# Nanobody substitutions against a plant proteinase inhibitor

A phenylalanine on a loop just past a β-strand is the landmark of this site on the target, a proteinase inhibitor from a flowering plant. A helix lies alongside the strand, and a nearby loop carries a lysine. The binder is a nanobody of 125 residues. All structures and binding outcomes here come from computation rather than measurement.

Target sequence: MGDECQGKNSWPELVGFDGQTAAARIESENPNVNAIVVQEGFNVTTDYRCDRVWVWVSKAGKVTETPIIG

Starting nanobody: EVQLVESGGGLVQPGGSLRLSCAASGFTSSIYVTAWFRQAPGKEREGVSGIDTGHGILYYADSVKGRFTISSDNAKNTVYLQMNSLRPEDTAVYYCARDDSTEYRGVLESDMDYWGKGTLVTVSS

Backbone model:
């Protein structure tokens, strides 16, 4: 069971933030993840990864849903 | 000098196919995000597809998923967009754009550092 995702895994407080700012804070608060900004309307992979946080943003670059590990 | 040049646009009938190319020159990094955006007359520019070589991720808009395929050829510094089963609503000017920063974050239109001049795709009978 040592393979579960490490550290903070959800950032509901970042909804509405600038995507770049949110991604930087996520990586600061959990150094085990890459936070990847993606504009809404795109499809991404359906796999699950402990080292990745999707940061979904509007066209204006504001976070539109809670970033979580996956 | 840094340059992105799109090619491959043209007139095609519904159901047809086109392959767009985005040739990059003057760039030295093999780690980047390249994406295709399109803009039809009177409409906002929208994202179509993207490729992130650093994270190994391909991106597709819902409206093109299953019909369009993005790929890259690093030896030629070129990103391709294969467009199959084209529809009249795919008519637009297609732009390639690239985020080449050392701290790039993924696919977001406002983060793109470089833009091509566009190539016109017209899907009509």
């Amino acid at each position: 069971m040592g393979d579960e995702c490490q550290g903070k895994n959800s950032w509901p407080e970042l909804v509405g933030f600038d995507g770049q700012t949110a991604a930087a804070r996520i990586e600061s608060e959990n150094p085990n993840v890459n936070a990847i900004v993606v504009q809404e309307g795109f499809n991404v992979t359906t796999d699950y990864r402990c080292d990745r946080v999707w940061v979904w943003v509007s066209k204006a670059g504001k976070v539109t849903e809670t970033p979580i590990i996956g | 000098e840094v340059q992105l040049v799109e090619s491959g646009g043209g007139l095609v009938q519904p159901g047809g196919s086109l392959r767009l190319s985005c040739a990059a020159s003057g760039f030295t990094s093999s780690i980047y995000v390249t994406a295709w955006f399109r803009q039809a007359p009177g409409k906002e520019r929208e994202g179509v597809s993207g490729i992130d070589t650093g994270h190994g991720i391909l991106y597709y808009a819902d409206s093109v998923k299953g019909r369009f395929t993005i790929s890259s050829d690093n030896a030629k510094n070129t990103v391709y967009l294969q467009m199959n089963s084209l529809r009249p609503e795919d008519t637009a000017v297609y732009y390639c754009a690239r985020d080449d920063s050392t701290e790039y974050r993924g696919v977001l239109e406002s983060d793109m550092d470089y833009w091509g001049k566009g190539t016109l795709v017209t899907v009509s009978s």

Residues are numbered sequentially along each chain, without an antibody numbering scheme. At the start, the nanobody's CDR2 residues His55, Ile57 and Tyr59 cover a hydrophobic patch formed by target Ile36, Val38, Phe42, Val44 and Trp54. CDR3 makes backbone hydrogen bonds along the strand at target Val37 and Gln39, while the framework reaches target Asn43 and Lys59.

Each round modifies the reference, meaning the best design so far. Substitutions always refer to the nanobody.

## I57A + Y59W + L108F

The I57A + Y59W + L108F variant's predicted affinity sinks far below the reference. No reliable pose emerges. In the reference, Ile57 rests on target Ile36 and Trp54, Tyr59 on target Val38, Phe42 and Val44, and CDR3's Leu108 on target Gln39, Val57 and Gly61. Shrinking one packing residue while enlarging two others may spoil the fit, though the effects cannot be separated. The starting design remains the reference.

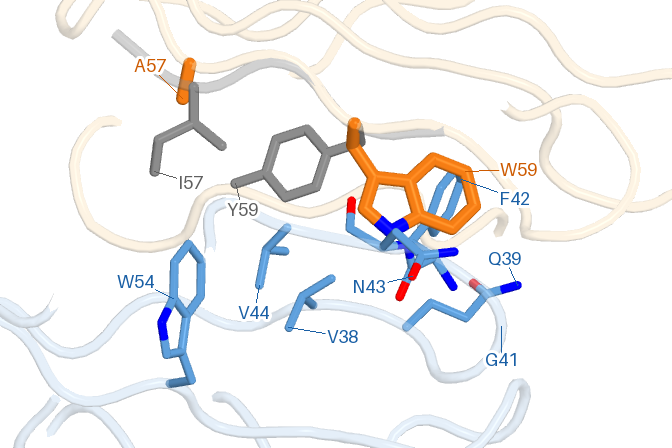
Y59W and I57A, overlaid on the earlier pose near target Val38, Phe42, Val44 and Trp54, with old side chains gray, new ones orange and target residues blue. These views use one predicted model apiece and draw its polar contacts as dashes; the discussion ignores those that don't recur across predictions.

## G50A + S110A + D113A

The takeaway for G50A + S110A + D113A is that predicted binding improves. None of the original residues holds a steady contact. Ala50 in CDR2 now grazes target Phe42 and Ala110 in CDR3 grazes target Lys59, while Ala113 stays clear. Such light contacts hardly explain the gain, which might instead reflect loop conformation. This variant becomes the reference.

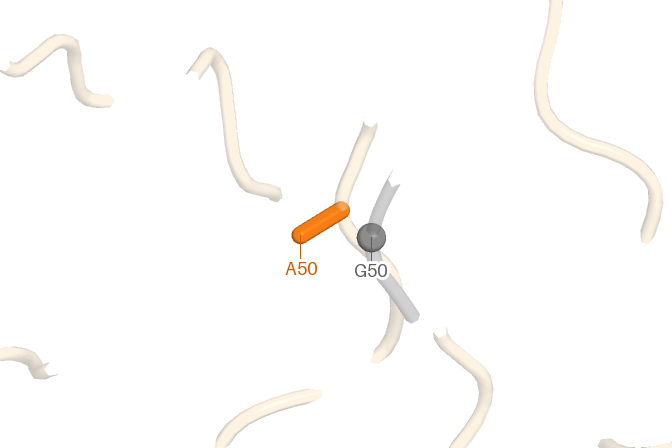
G50A, with no target residue near enough to be drawn.

## A50G + R105Y + L108F

Taken together, A50G + R105Y + L108F appear to disfavor binding in the model. Gly50 gives up the touch on target Phe42. Tyr105 packs against and hydrogen-bonds to target Gln20 but lacks Arg105's backbone bond to target Val37. Phe108 trades target Lys59 for Val57.

The strand pairing also shifts, with target Val37 bonding to nanobody Tyr104 and Gly106 instead of Val107. Nanobody Glu103 comes near the like-charged target Glu27. Either could contribute, and the reference stands.

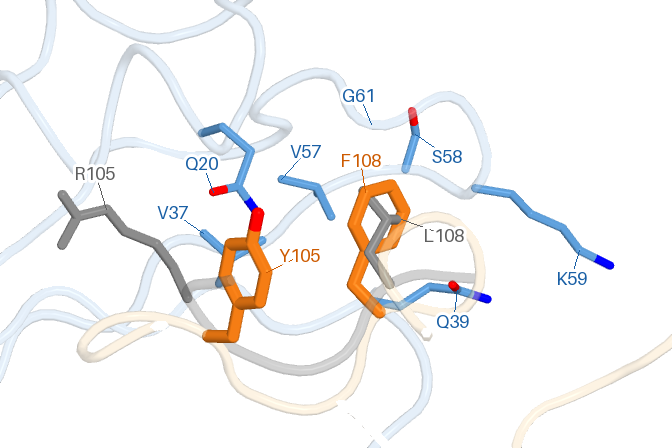
L108F and R105Y with target Gln20, Val37, Gln39, Val57 and Lys59.

## R105P + L108F + M112F

When R105P + L108F + M112F is modeled, the complex is destabilized. Proline has no amide hydrogen to donate, and Pro105 loses the backbone bond to target Val37, only brushing that residue and Ile36. Phe108 adds contacts with target Val57 and Ala60, while position 112 stays out of contact. Wider packing apparently cannot offset the weaker strand pairing, so the reference is unchanged.

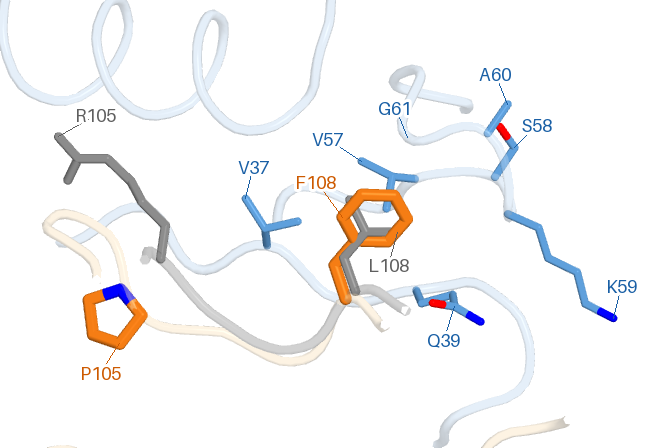
L108F and R105P with target Val37, Gln39, Val57, Lys59 and Ala60.

## I57V + R105Y + L108A

Predicted affinity following I57V + R105Y + L108A turns out higher. Tyr105 now keeps the backbone bond to target Val37 and lies along the helix at target Gln20, Ala23, Ala24 and Glu27, where the small alanines leave room for a ring. Val57 and Ala108 retain only faint contacts, and nanobody Glu44 loses its salt bridge to target Lys59.

Tyr105 sat differently alongside Phe108, so a small residue at 108 may let the loop settle. All three substitutions carry forward.

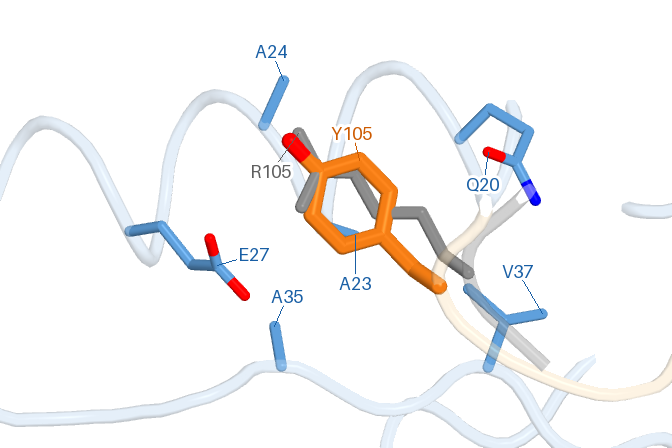
R105Y with target Gln20, Ala23, Ala24, Glu27 and Val37.

## V57I + Y105G + V107A

The V57I + Y105G + V107A variant's computed affinity rises above the reference. Restored Ile57 again packs against target Ile36 and Trp54. Ala107 keeps the backbone bonds to target Val37 and Gln39 and the contact with Phe42, giving up Val38.

Gly105 makes little contact, but nanobody Tyr104 takes over target Ala23 and Ala24, and Thr102 reaches target Gln20. The helix thus keeps an aromatic partner, perhaps helped by glycine's flexibility. This is the new reference.

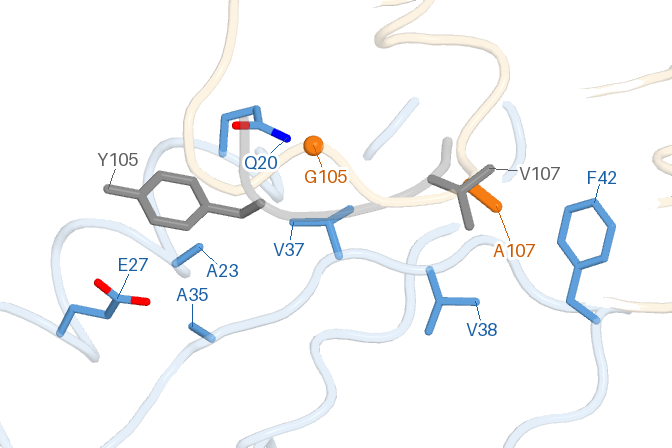
Y105G and V107A with target Gln20, Ala23, Val37, Val38 and Phe42.

## Y59V + Y104W + G106V

For Y59V + Y104W + G106V, the takeaway is that modeled binding deteriorates sharply. Val59 retains target Phe42 but no longer reaches Val38, Val44 or Trp54. Trp104 keeps tyrosine's helix contacts and adds target Gln20, and Val106 adds target Ile36. However, nanobody Ala107 loses its backbone bonds to the strand. That loss and the uncovered patch probably outweigh the new packing. The reference stays.

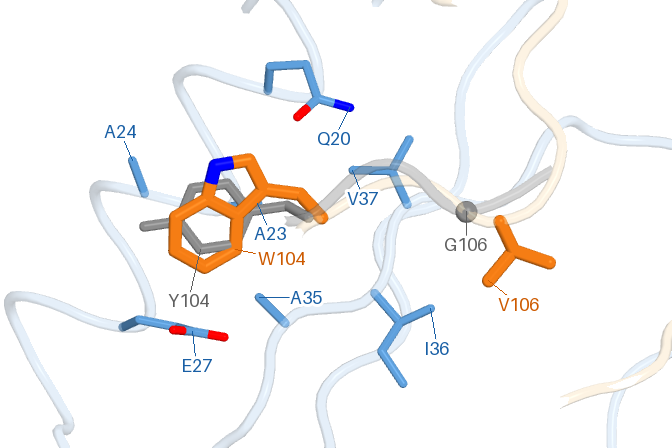
Y104W and G106V with target Gln20, Ala23, Ala24, Glu27, Ile36 and Val37.

## G106K + A107L + E109H

As a set, G106K + A107L + E109H appear to strongly disfavor predicted binding. The variant has no dependable pose and is dropped. Gly106 and Ala107 had paired with the target strand, where longer side chains may crowd the approach. Histidine also removes the negative charge with which Glu109 formed a salt bridge to target Lys59.

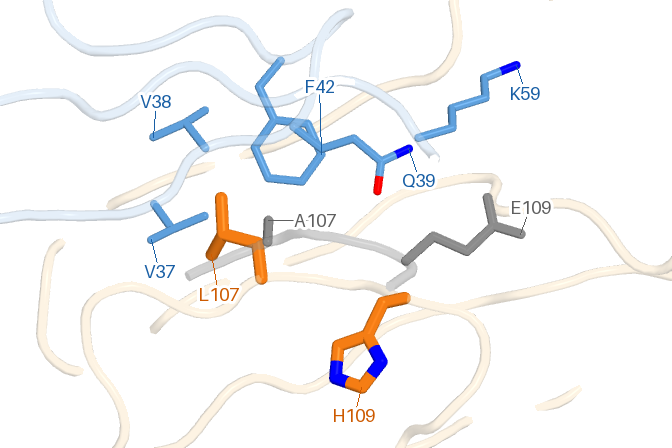
A107L and E109H with target Val37, Val38, Gln39, Phe42 and Lys59.

## A50Y + T102S + Y104T

Modeling A50Y + T102S + Y104T gives a greatly destabilized complex. Its placement is too uncertain to read contacts. Threonine likely cannot span target Ala23, Ala24 and Glu27 as Tyr104 does, and serine trims the side chain resting on target Gln20. Tyr50 also puts a large ring where alanine just reached target Phe42. None is kept.

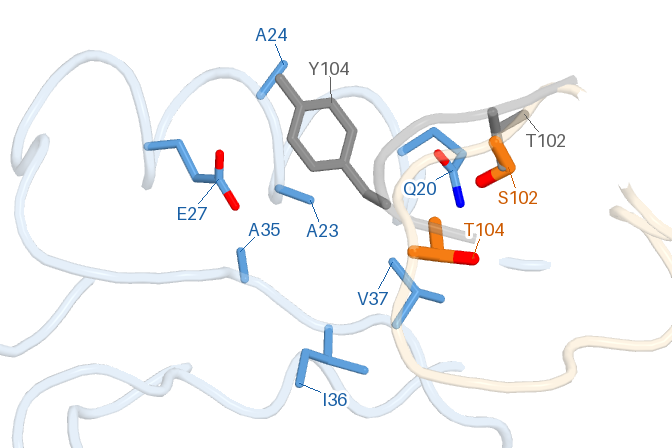
Y104T and T102S, overlaid on the earlier pose beside target Gln20, Ala23, Ala24 and Glu27.

## G106E + A107Y + A108S

Expected affinity following G106E + A107Y + A108S turns out much lower. No convincing pose is found. Glutamate and tyrosine bring charge and bulk to the segment that bonded to target Val37 and Gln39, plausibly holding the backbones apart. Ser108 is a milder change at a lightly contacting position, but its share is unknown. The reference holds.

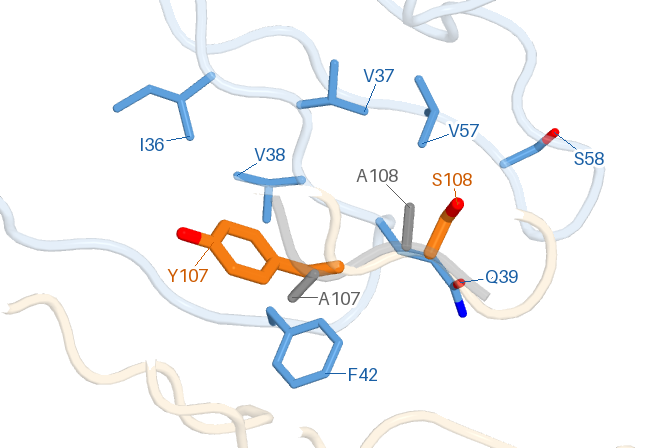
A107Y and A108S with target Val37, Val38, Gln39, Phe42 and Val57.

## A50L + Y59K + Y104R

The A50L + Y59K + Y104R variant's predicted affinity falls well below the reference. The model cannot place it with confidence. The tyrosines that covered the hydrophobic patch and the helix both become flexible, charged residues, which probably suit those surfaces poorly, even with target Glu27 available to arginine. Leu50 adds bulk near target Phe42. The variant is set aside.

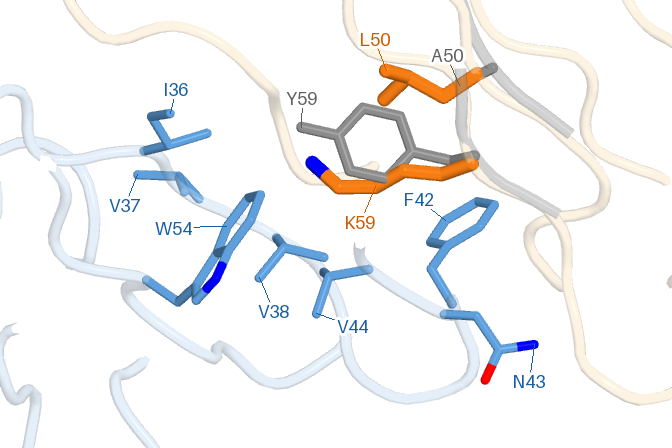
Y59K and A50L with target Val38, Phe42, Val44 and Trp54.

## D52I + G106V + A107I

The takeaway for D52I + G106V + A107I is a steep deterioration in computed binding. The pose is unresolved. Asp52 in CDR2 had only skimmed target Ile36, whereas Gly106 and Ala107 bonded directly to the strand. Branched side chains generally suit strands, but this adjacent pair may be too bulky here. The reference is retained.

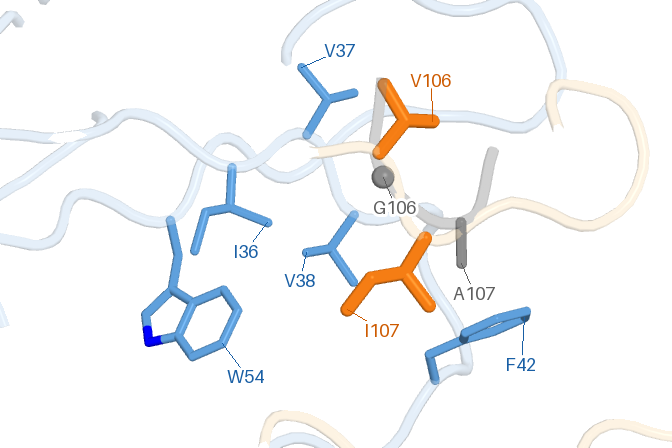
A107I and G106V with target Ile36, Val37, Val38 and Phe42.

## Y104M + G105M + A107L

In combination, Y104M + G105M + A107L appear to heavily disfavor binding in the model. Leu107 keeps its backbone bonds and adds target Val38, so leucine can fit. Met104 still covers the helix, and Met105, like glycine, makes little contact.

Yet positions 104 and 106 both lose their backbone bonds to target Val37. Nanobody Ile57 also leaves target Ile36, and Thr102 leaves target Gln20. The loop seems to have partly peeled away, and the reference stands.

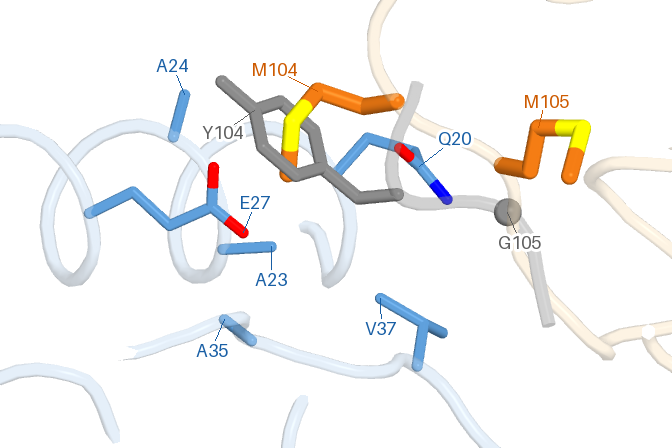
Y104M and G105M with target Gln20, Ala23, Ala24, Glu27 and Val37.

## E103V + A108P + A110G

With E103V + A108P + A110G modeled, the complex is destabilized. Val103 newly brushes target Gln20, Pro108 packs against target Val57, Lys59 and Gly61, and Gly110 gains a backbone bond to target Lys59. Meanwhile nanobody Ala107 loses its strand bonds and its contact with target Phe42. CDR3 seems drawn toward the lysine's loop at the strand's expense, possibly through proline's rigidity. Nothing carries forward.

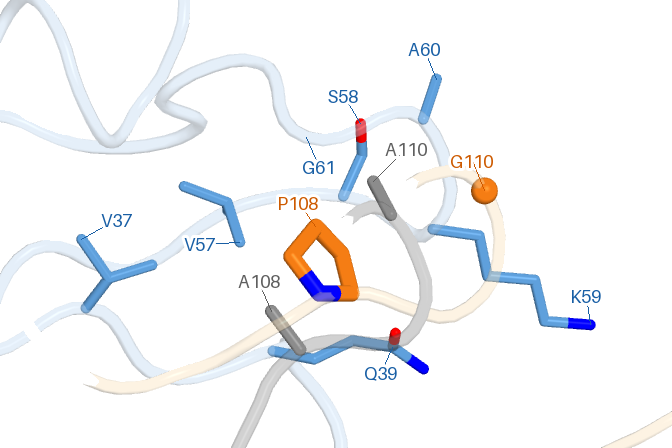
A108P and A110G with target Gln39, Val57, Lys59 and Gly61.

## I57S + G105N + A110R

Predicted affinity following I57S + G105N + A110R turns out far lower. Polar Ser57 loses target Ile36 and scarcely reaches Trp54. Asn105 adds nothing to glycine's contacts, and nanobody Thr102 leaves target Gln20. Arg110 packs against target Ala60, putting a positive charge next to the target's Lys59. Lost hydrophobic cover is a plausible cause, though not an isolated one. The reference remains.

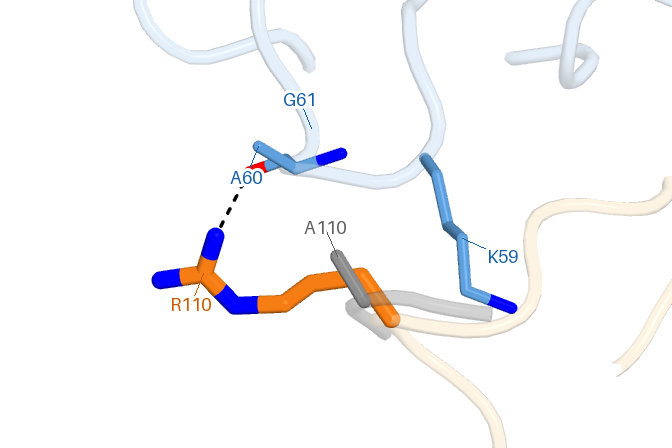
A110R with target Lys59, Ala60 and Gly61.

## I57V + Y59T + G106T

The I57V + Y59T + G106T variant's modeled affinity drops far below the reference. Val57 keeps only target Trp54, and Thr59 only target Phe42. Thr106 touches target Val37 without the backbone bond, and nanobody Ala107 loses its strand bonds too. New contacts around target Lys59 do not compensate. Since Val57 appeared in an earlier improvement, the other substitutions are likelier causes. The variant is dropped.

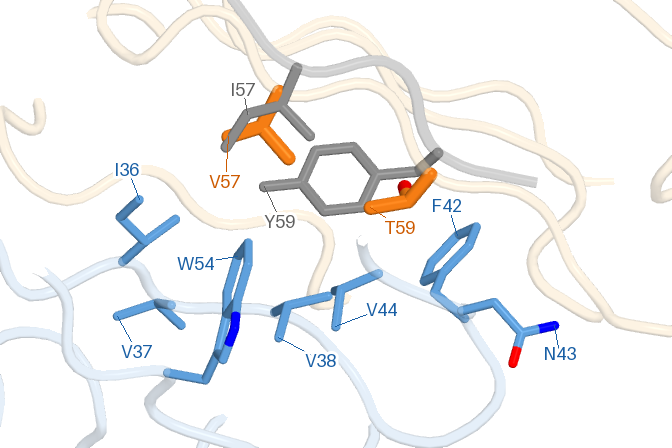
Y59T and I57V with target Ile36, Val38, Phe42, Val44 and Trp54.

## Y104K + E109Y + D111E

For Y104K + E109Y + D111E, the takeaway is that expected binding deteriorates severely. No trustworthy pose results. Lys104 removes the ring from the helix, Tyr109 cannot form the salt bridge to target Lys59, and Glu111 lengthens a side chain that hydrogen-bonded to target Gln20. Any of these could matter, and the reference is unchanged.

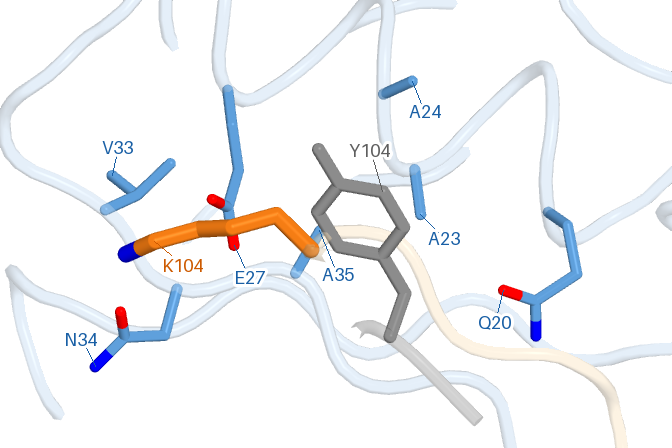
Y104K, overlaid on the earlier pose beside target Gln20, Ala23, Ala24 and Glu27.

## The resulting design

The best design comes from the V57I + Y105G + V107A round and differs from the start by G50A + R105G + V107A + L108A + S110A + D113A. It is predicted to bind far better than the starting nanobody, with moderate confidence in the modeled interface.

Final nanobody: EVQLVESGGGLVQPGGSLRLSCAASGFTSSIYVTAWFRQAPGKEREGVSAIDTGHGILYYADSVKGRFTISSDNAKNTVYLQMNSLRPEDTAVYYCARDDSTEYGGAAEADMAYWGKGTLVTVSS

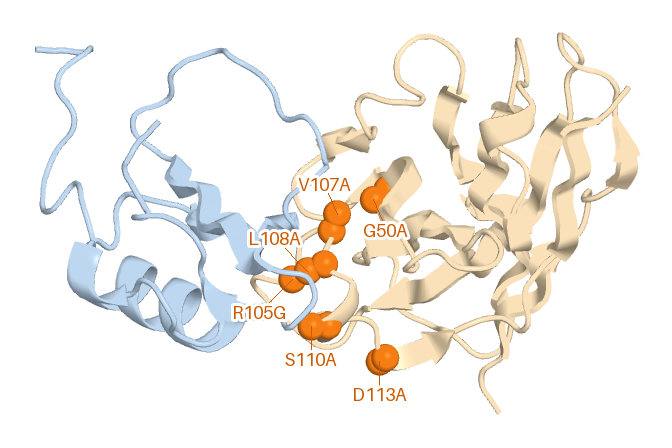
The whole final complex, with the target pale blue, the nanobody pale orange and side chains that differ from the start as orange spheres.

## What the predictions favor

Every round combines substitutions, so these preferences are inferences. The predictions favor close backbone pairing with target Val37 and Gln39, made by nanobody Tyr104, Gly106 and Ala107. Glycine at 106 and small residues at 107 and 108 suit this arrangement, while 105 can be glycine when Tyr104 covers the helix.

Around target Phe42 and Trp54, they favor Tyr59 and an aliphatic residue at 57, with isoleucine reaching further than valine. At the edges, nanobody Glu109 pairs with target Lys59, Thr102 and Asp111 meet target Gln20, and framework Tyr60 and Asp62 hydrogen-bond to target Asn43.

They argue against replacing Tyr59, Tyr104 or Gly106, placing bulk at 50 or phenylalanine at 108, and removing the charge at 109. Extra contacts near target Lys59, including the salt bridge from nanobody Glu44, never make up for lost strand pairing in these models.